# Designing a minibinder for a DUF3861 family protein

How can a small protein fit a surface that is both oily and charged? The site on this target, a DUF3861 family protein from Gammaproteobacteria, mixes nonpolar helical faces with lysines, arginines and a few acids. Covering it displaces water, and any polar group buried along the way needs a new partner.

Target sequence: MPHQYRVQVQSLDGEAPALQFECQNHDDIFAILALSKGKLAMSEQEQQAFIVGLKLFGEVMMQHRKDELFKEFLPHFKQFMGQLKRTARGQAVGTDPSRE

Starting binder, 93 residues: GEIDVSLTPLAGNRFRVTIIVEDEDGNVTEYVVTATKAELDRLMDQYEEDKIDPAAVGNPDLAEALEAADPNEVAEILFVQNLYIIFAPDDDQ

The predicted pose of the binder on its target:
Amino acid sequence: MPHQYRVQVQSLDGEAPALQFECQNHDDIFAILALSKGKLAMSEQEQQAFIVGLKLFGEVMMQHRKDELFKEFLPHFKQFMGQLKRTARGQAVGTDPSRE
Amino acid sequence: GEIDVSLTPLAGNRFRVTIIVEDEDGNVTEYVVTATKAELDRLMDQYEEDKIDPAAVGNPDLAEALEAADPNEVAEILFVQNLYIIFAPDDDQ
Repeated sequence: MPHQYRVQVQSLDGEAPALQFECQNHDDIFAILALSKGKLAMSEQEQQAFIVGLKLFGEVMMQHRKDELFKEFLPHFKQFMGQLKRTARGQAVGTDPSRE
Repeated sequence: GEIDVSLTPLAGNRFRVTIIVEDEDGNVTEYVVTATKAELDRLMDQYEEDKIDPAAVGNPDLAEALEAADPNEVAEILFVQNLYIIFAPDDDQ
């Protein structure tokens, strides 16, 4: 049961029309925003931008994971997601070079 | 074939795991399994370490669904596209 969203982007400095599109996502982004609050060393606005950006990017990247643009990147994204998991759970994120 | 995986949180820190497989002819097979967060965490740990072993997850129904679909691809989708598990609290809230 994918979650469906409408995304709007409006420039604060311009008079360009608002960008609007609909998309699907595997996550309830609002539930993730609530769960991740206080678990990342970020302001609230940074967390909102990060989580929303991550979910929108990740959804498209995985749909195209066999394309040359994404194929060589996916192992690096896996490493990033592993570090994000450890950060969110309060595990030893600063393991460089103390990988433990 | 195309694989998609979704999670629906249930009571008691459990999840309904829905695995959808579409083959090259457009035939769709759906596997629905209930799993705990701990079982899903084990699968994601296996994926992160490149040591997928469905039998070691501790959920025979999930292991069967993984083998029927593609255990590495299902774990990848869970790890990358199902961020809820990363932030969800452990059972001992």

All structures and binding changes here are computed, not measured. Each step makes one or more swaps in the best design so far, called the reference.

## Step 1: Y47E

True or false: Y47E is predicted to outperform the starting binder?

Prediction: True, and it becomes the reference. Tyr47, in the binder's first helix, rests against target Lys78 and hydrogen-bonds to it through the backbone. Glu47 trades that bond for a salt bridge while staying in contact. Charge pairing probably explains the gain, even though binder Asp50 loses its own bridge to Lys78.

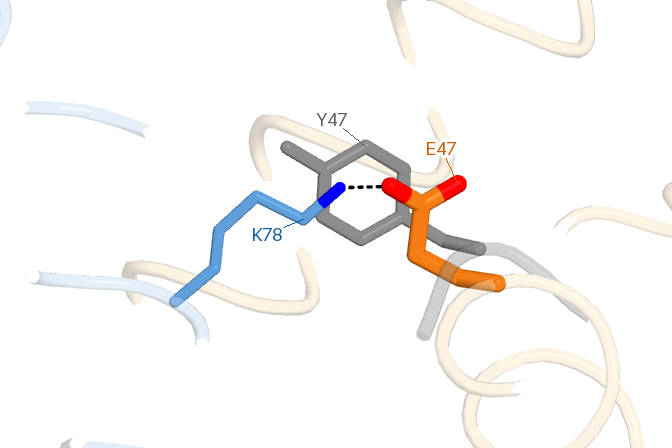
Y47E beside target Lys78, with the old side chain gray, the new one orange and target residues blue. Each close-up shows one of several predicted models, with close polar atoms joined by dashes; a bond that most other predictions lack is treated as absent in the text.

## Step 2: L7I + E76Y

Would L7I + E76Y hurt the binder's modelled grip?

Prediction: No, it should hold about steady, so the reference stays. Binder position 7, in the first strand, has no lasting target contact either way. In the third helix, Glu76 only grazes target Leu74, whereas Tyr76 lies against Met62, Leu74 and Lys78 and hydrogen-bonds to the Leu74 backbone. The extra contact brings no evident benefit.

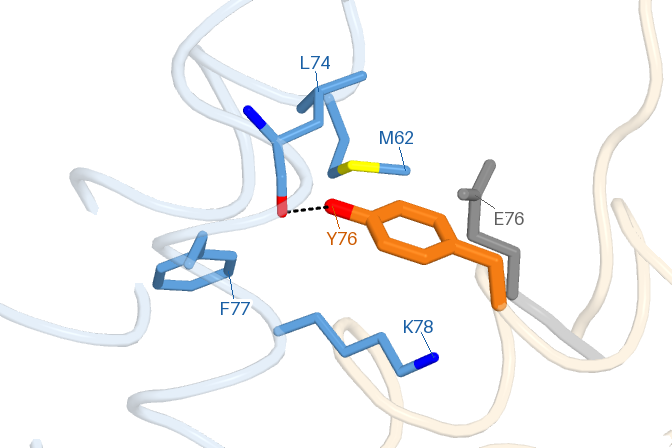
E76Y with target Met62, Leu74, Phe77 and Lys78.

## Step 3: E48R + F87Y

Is E48R + F87Y expected to raise affinity?

Prediction: No, it lowers affinity sharply. Binder Glu48 forms salt bridges with target Lys85 and Arg86, which Arg48 cannot do. Binder Phe87 occupies a largely nonpolar pocket, where Tyr87 loses touch with target Leu40 and Ile51. Either change could be costly.

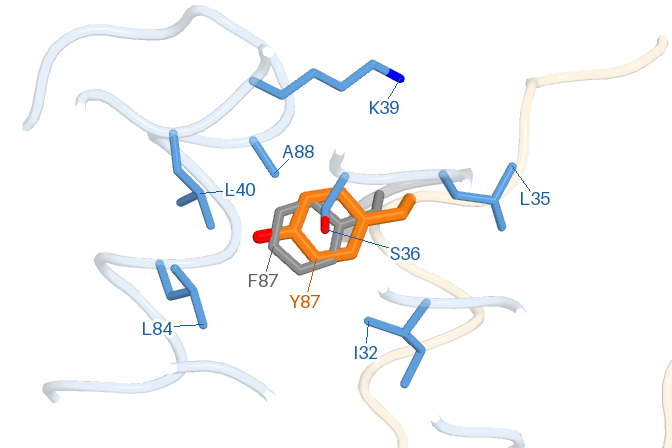
F87Y among target Ile32, Leu35, Ser36, Lys39, Leu40 and Ala88.

## Step 4: E47Y + E76D

Does E47Y + E76D damage predicted binding?

Prediction: It does; binding suffers. Restoring binder Tyr47 removes that position's salt bridge to target Lys78, while Asp76, like Glu76, only skims the target. Since step 1 tests position 47 alone, the reversal is the likelier cause.

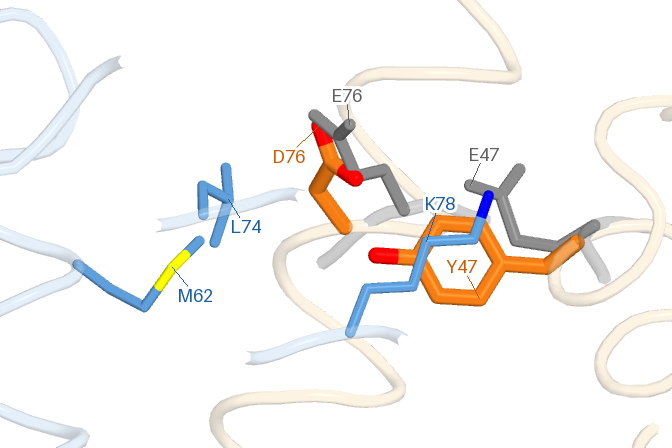
E47Y + E76D near target Met62, Leu74 and Lys78.

## Step 5: L83F + F87Y

Is L83F + F87Y going to bind worse in the model?

Prediction: Yes, worse. Binder Phe83 keeps the leucine's contacts with target Ile32, Leu54, Lys55 and Met81 and adds a backbone hydrogen bond to Asp27. Tyr87 again gives up target Leu40 and Ile51. Its hydroxyl may suit the pocket poorly, but the larger residue at 83 could also contribute.

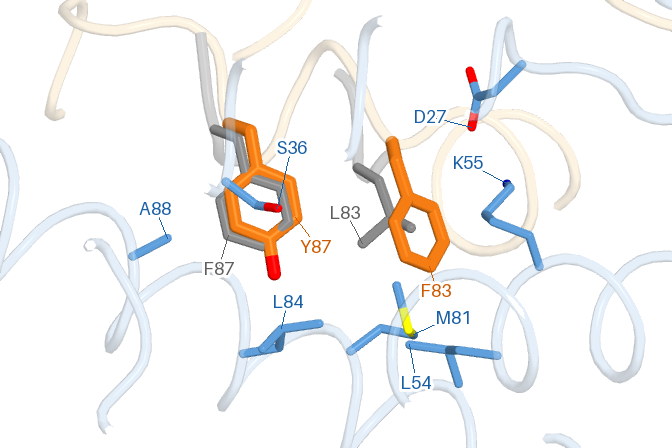
L83F + F87Y with target Asp27, Ser36, Leu54, Lys55, Met81 and Ala88.

## Step 6: F87R

True or false: F87R is predicted to outperform the reference?

Prediction: False, it falls far short. Binder Phe87, at the end of the third helix, nestles among target Leu35, Ser36, Lys39, Leu40, Ile51 and Ala88. Arg87 loses all of these and sits near the like charge of target Arg89. An emptied pocket and added repulsion plausibly account for the drop.

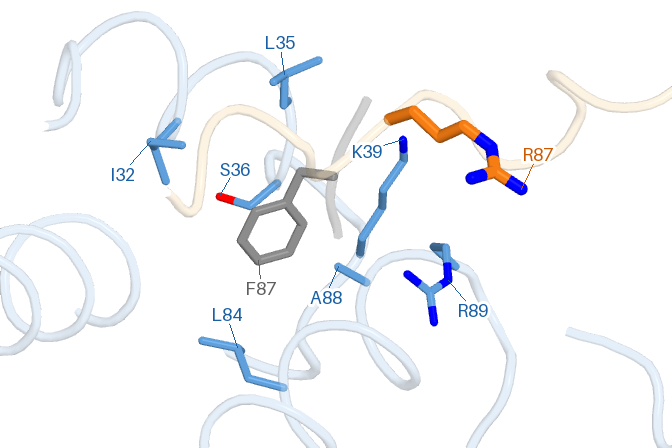
F87R with target Ile32, Leu35, Ser36, Lys39, Ala88 and Arg89.

## Step 7: D41Q + L83K

Would D41Q + L83K hurt the modelled grip?

Prediction: Yes, severely. Neutral Gln41 loses the salt bridge that binder Asp41 makes with target Arg89. Lys83 keeps the leucine's neighbours but brings a positive charge into mostly oily surroundings, close to target Lys55. Both look unfavorable, and this step cannot separate them.

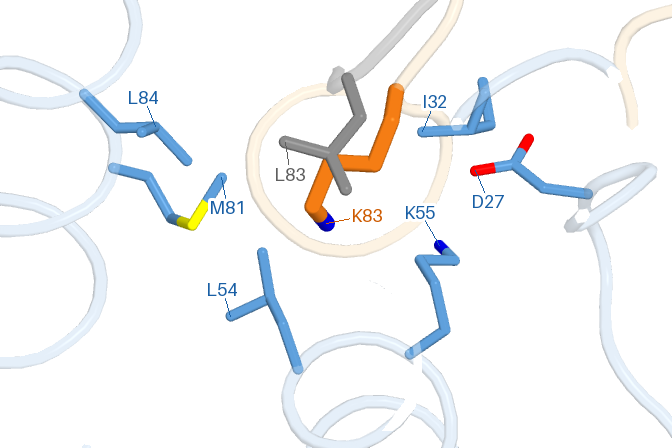
L83K among target Asp27, Ile32, Leu54, Lys55 and Met81.

## Step 8: V5A

Is V5A expected to raise affinity?

Prediction: No, affinity is about unchanged, and the swap is not kept. Valine and alanine at this position in the binder's first strand both just brush target His26, so there seems little to gain or lose.

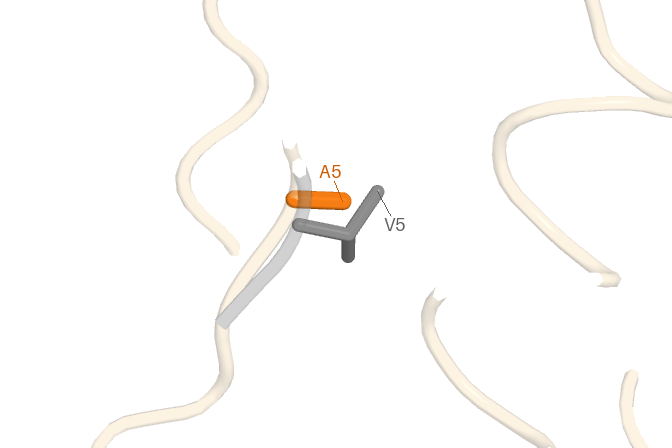
V5A, with no target residue close enough to be drawn.

## Step 9: Q81R + I85L

Does Q81R + I85L damage predicted binding?

Prediction: It doesn't; binding improves, and both swaps enter the reference. Binder Gln81 makes only glancing contacts. The longer Arg81 lies against target His26 and Met62, hydrogen-bonds to His26 and makes a backbone hydrogen bond with Lys55. Binder Leu85 keeps the isoleucine's backbone bond to target Arg89. The contacts point to Arg81, though neither swap is tested alone.

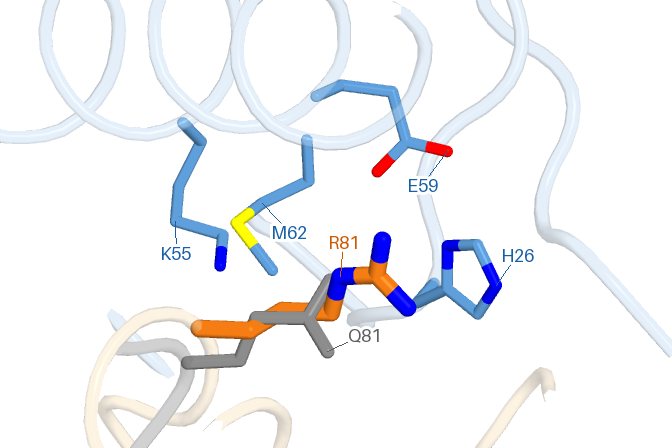
Q81R with target His26, Lys55, Glu59 and Met62.

## Step 10: E73D + V80F

Is E73D + V80F going to bind worse in the model?

Prediction: Yes, worse. Binder Glu73 forms a salt bridge with Arg65 in a target loop, which the shorter Asp73 scarcely reaches, although binder Glu76 picks up a bridge there. Phe80 meets the same target residues as Val80: Met62, Leu74, Phe77 and Lys78. Lost reach or added bulk could be responsible.

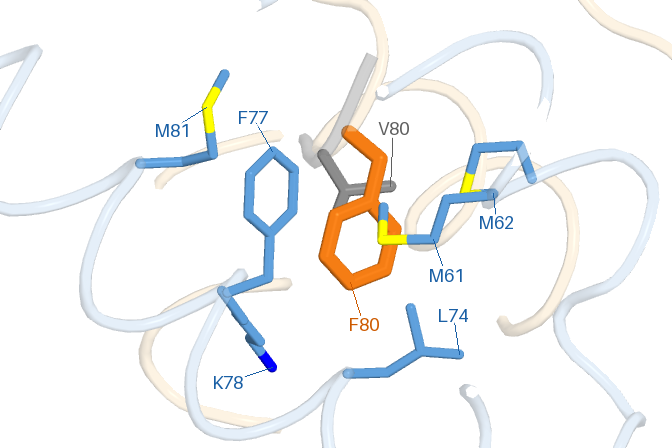
V80F among target Met61, Met62, Leu74, Phe77, Lys78 and Met81.

## Step 11: E76G + Y84A

True or false: E76G + Y84A is predicted to outperform the reference?

Prediction: True, and both swaps carry forward. Binder position 76 remains marginal as glycine. Tyr84 leans on target Asp27 and Ile32 and hydrogen-bonds to the Asp28 backbone, whereas Ala84 only brushes Ile32 and Leu35. Binder Phe79 regains contact with target Met81, but the contacts do not readily explain the gain. Smaller side chains may let the helix settle more comfortably.

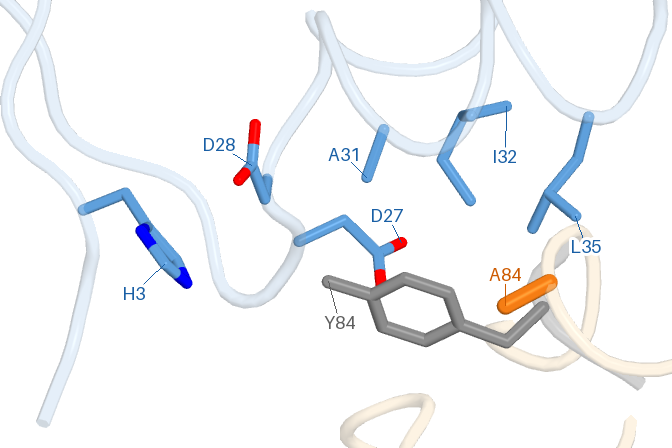
Y84A near target Asp27, Asp28, Ala31, Ile32 and Leu35.

## Step 12: D41K + E73L

Would D41K + E73L hurt the modelled grip?

Prediction: Yes, greatly. Binder Lys41 replaces a salt bridge to target Arg89 with like-charge proximity, and Leu73 gives up the bridge to target Arg65. Binder Leu85 and Ile86 also lose their backbone hydrogen bonds to Arg89, suggesting that the disturbance spreads to the third helix.

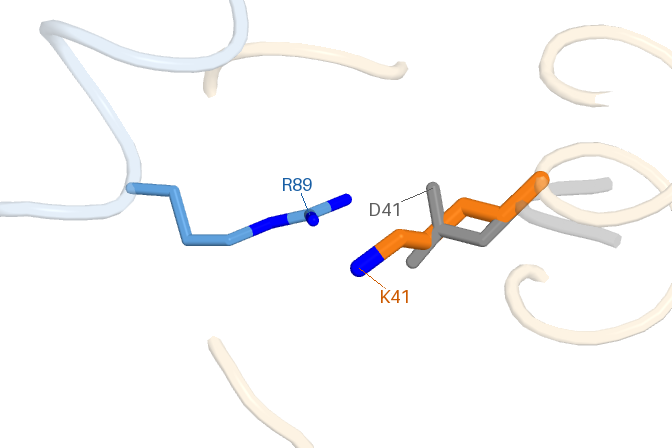
D41K beside target Arg89.

## Step 13: L85Y

Is L85Y expected to raise affinity?

Prediction: No, it reduces affinity. Binder Tyr85 keeps the backbone bond to target Arg89 and adds contact with Arg89 and Lys85. However, binder Glu48 loses its salt bridge to that lysine, so the ring may interfere with a more valuable interaction.

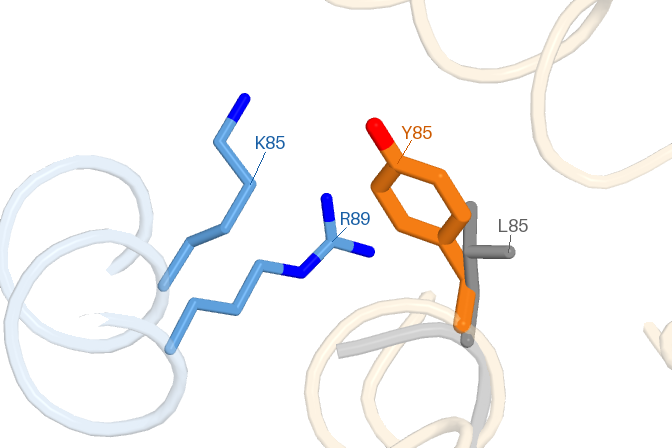
L85Y with target Lys85 and Arg89.

## Step 14: L7V + I86R

Does L7V + I86R damage predicted binding?

Prediction: It does, badly. Binder position 7 goes from faint contact with target Asp27 to no steady contact. Binder Ile86 rests on target Lys85 and makes a backbone hydrogen bond with Arg89. Its arginine replacement reaches target Met81, but the backbone bonds from binder positions 85 and 86 to Arg89 disappear. Positive charge on this basic stretch is the likelier culprit.

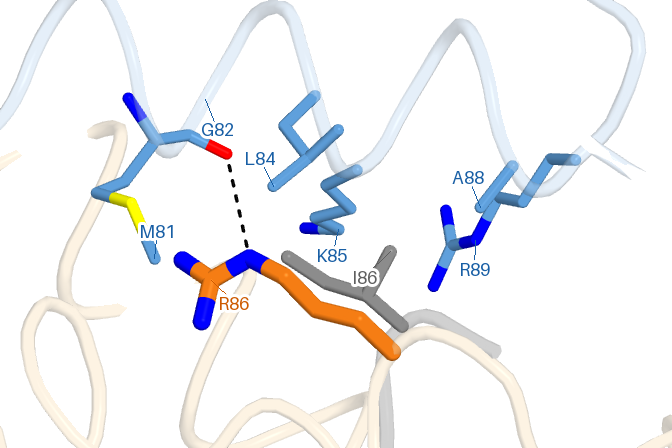
I86R with target Met81, Gly82, Lys85, Ala88 and Arg89.

## Step 15: A84D

Is A84D going to bind worse in the model?

Prediction: Yes, far worse. Binder Ala84 sits lightly beside target Ile32 and Leu35. Asp84 presses a carboxylate against the oily Ile32 and close to target Asp27. Repulsion and the cost of shedding water probably combine, so an acid does not suit every part of this site.

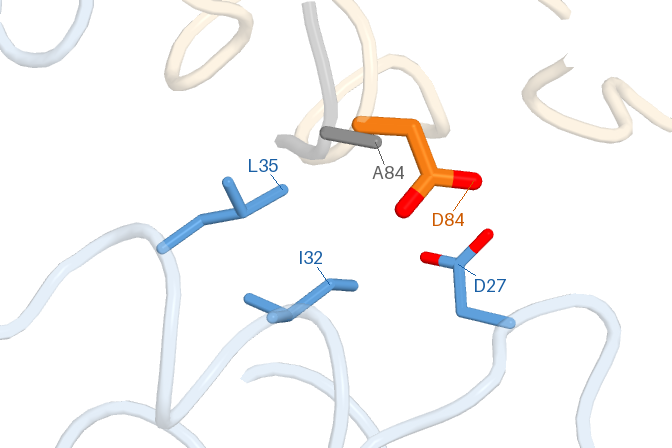
A84D near target Asp27, Ile32 and Leu35.

## Step 16: V80M

True or false: V80M is predicted to outperform the reference?

Prediction: False, the two roughly tie, and valine stays. Binder Met80 retains contact with target Met62, Phe77 and Lys78 and extends to Leu74. The patch appears to accept a longer, flexible nonpolar chain without rewarding it.

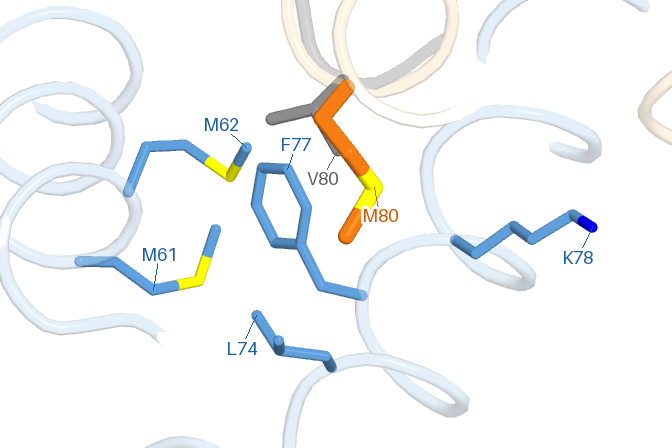
V80M among target Met61, Met62, Leu74, Phe77 and Lys78.

## Step 17: K37L + F79H

Would K37L + F79H hurt the modelled grip?

Prediction: Yes, substantially. Binder Leu37 removes a positive charge near target Arg89, which in principle should help. But where binder Phe79 covers target Lys78, Met81 and Gly82, the smaller, more polar His79 keeps only Lys78. That lost cover is the more plausible cause, though the swaps are not tested separately.

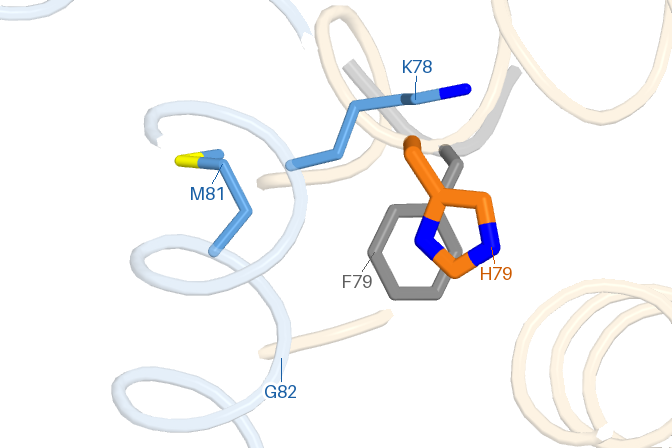
F79H with target Lys78, Met81 and Gly82.

## The resulting design

The best design is the reference from step 11, carrying Y47E + E76G + Q81R + Y84A + I85L. It is predicted to bind far better than the starting binder, and its interface is modelled with confidence.

Final sequence: GEIDVSLTPLAGNRFRVTIIVEDEDGNVTEYVVTATKAELDRLMDQEEEDKIDPAAVGNPDLAEALEAADPNEVAGILFVRNLALIFAPDDDQ

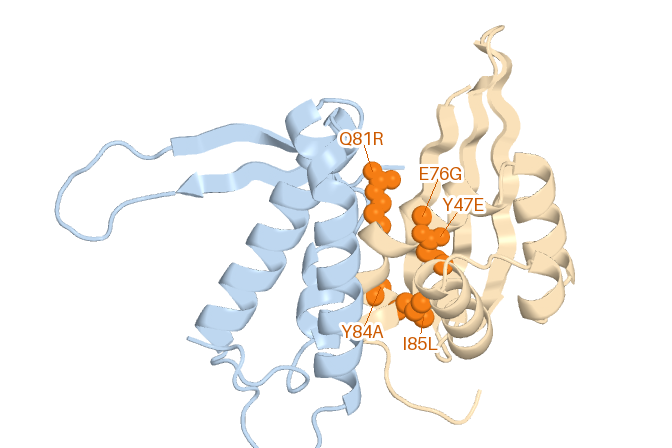
The whole final complex, with the target pale blue, the binder pale orange and side chains that differ from the start as orange spheres.

## What does this target want from a binder?

The predictions favor a nonpolar core on the binder's third helix. Phe87 fills the pocket around target Leu35, Leu40 and Ile51, Leu83 meets Ile32, Leu54 and Met81, and Phe79 covers Met81 and Gly82. Valine or methionine at binder position 80 suits target Met62 and Phe77. Binder Leu85 and Ile86 hold target Arg89 through backbone hydrogen bonds.

Around that core, they favor acids facing the target's bases: binder Asp41 with Arg89, Asp45 and Glu48 with Lys85, Glu48 also with Arg86, Glu47 with Lys78, and Glu73 with Arg65. The best design also has arginine at 81, reaching target His26 and Met62, and small residues at 76 and 84, though each arrives paired with another swap.

The clearest things to avoid are arginine at binder position 87, aspartate at 84 and tyrosine at 47 or 85. Paired swaps also caution against positive charge at 41, 48, 83 or 86, and against more polar rings at 79 or 87. Extra contact alone does not ensure better predicted binding; the side chain's charge and size also need to suit the patch it meets.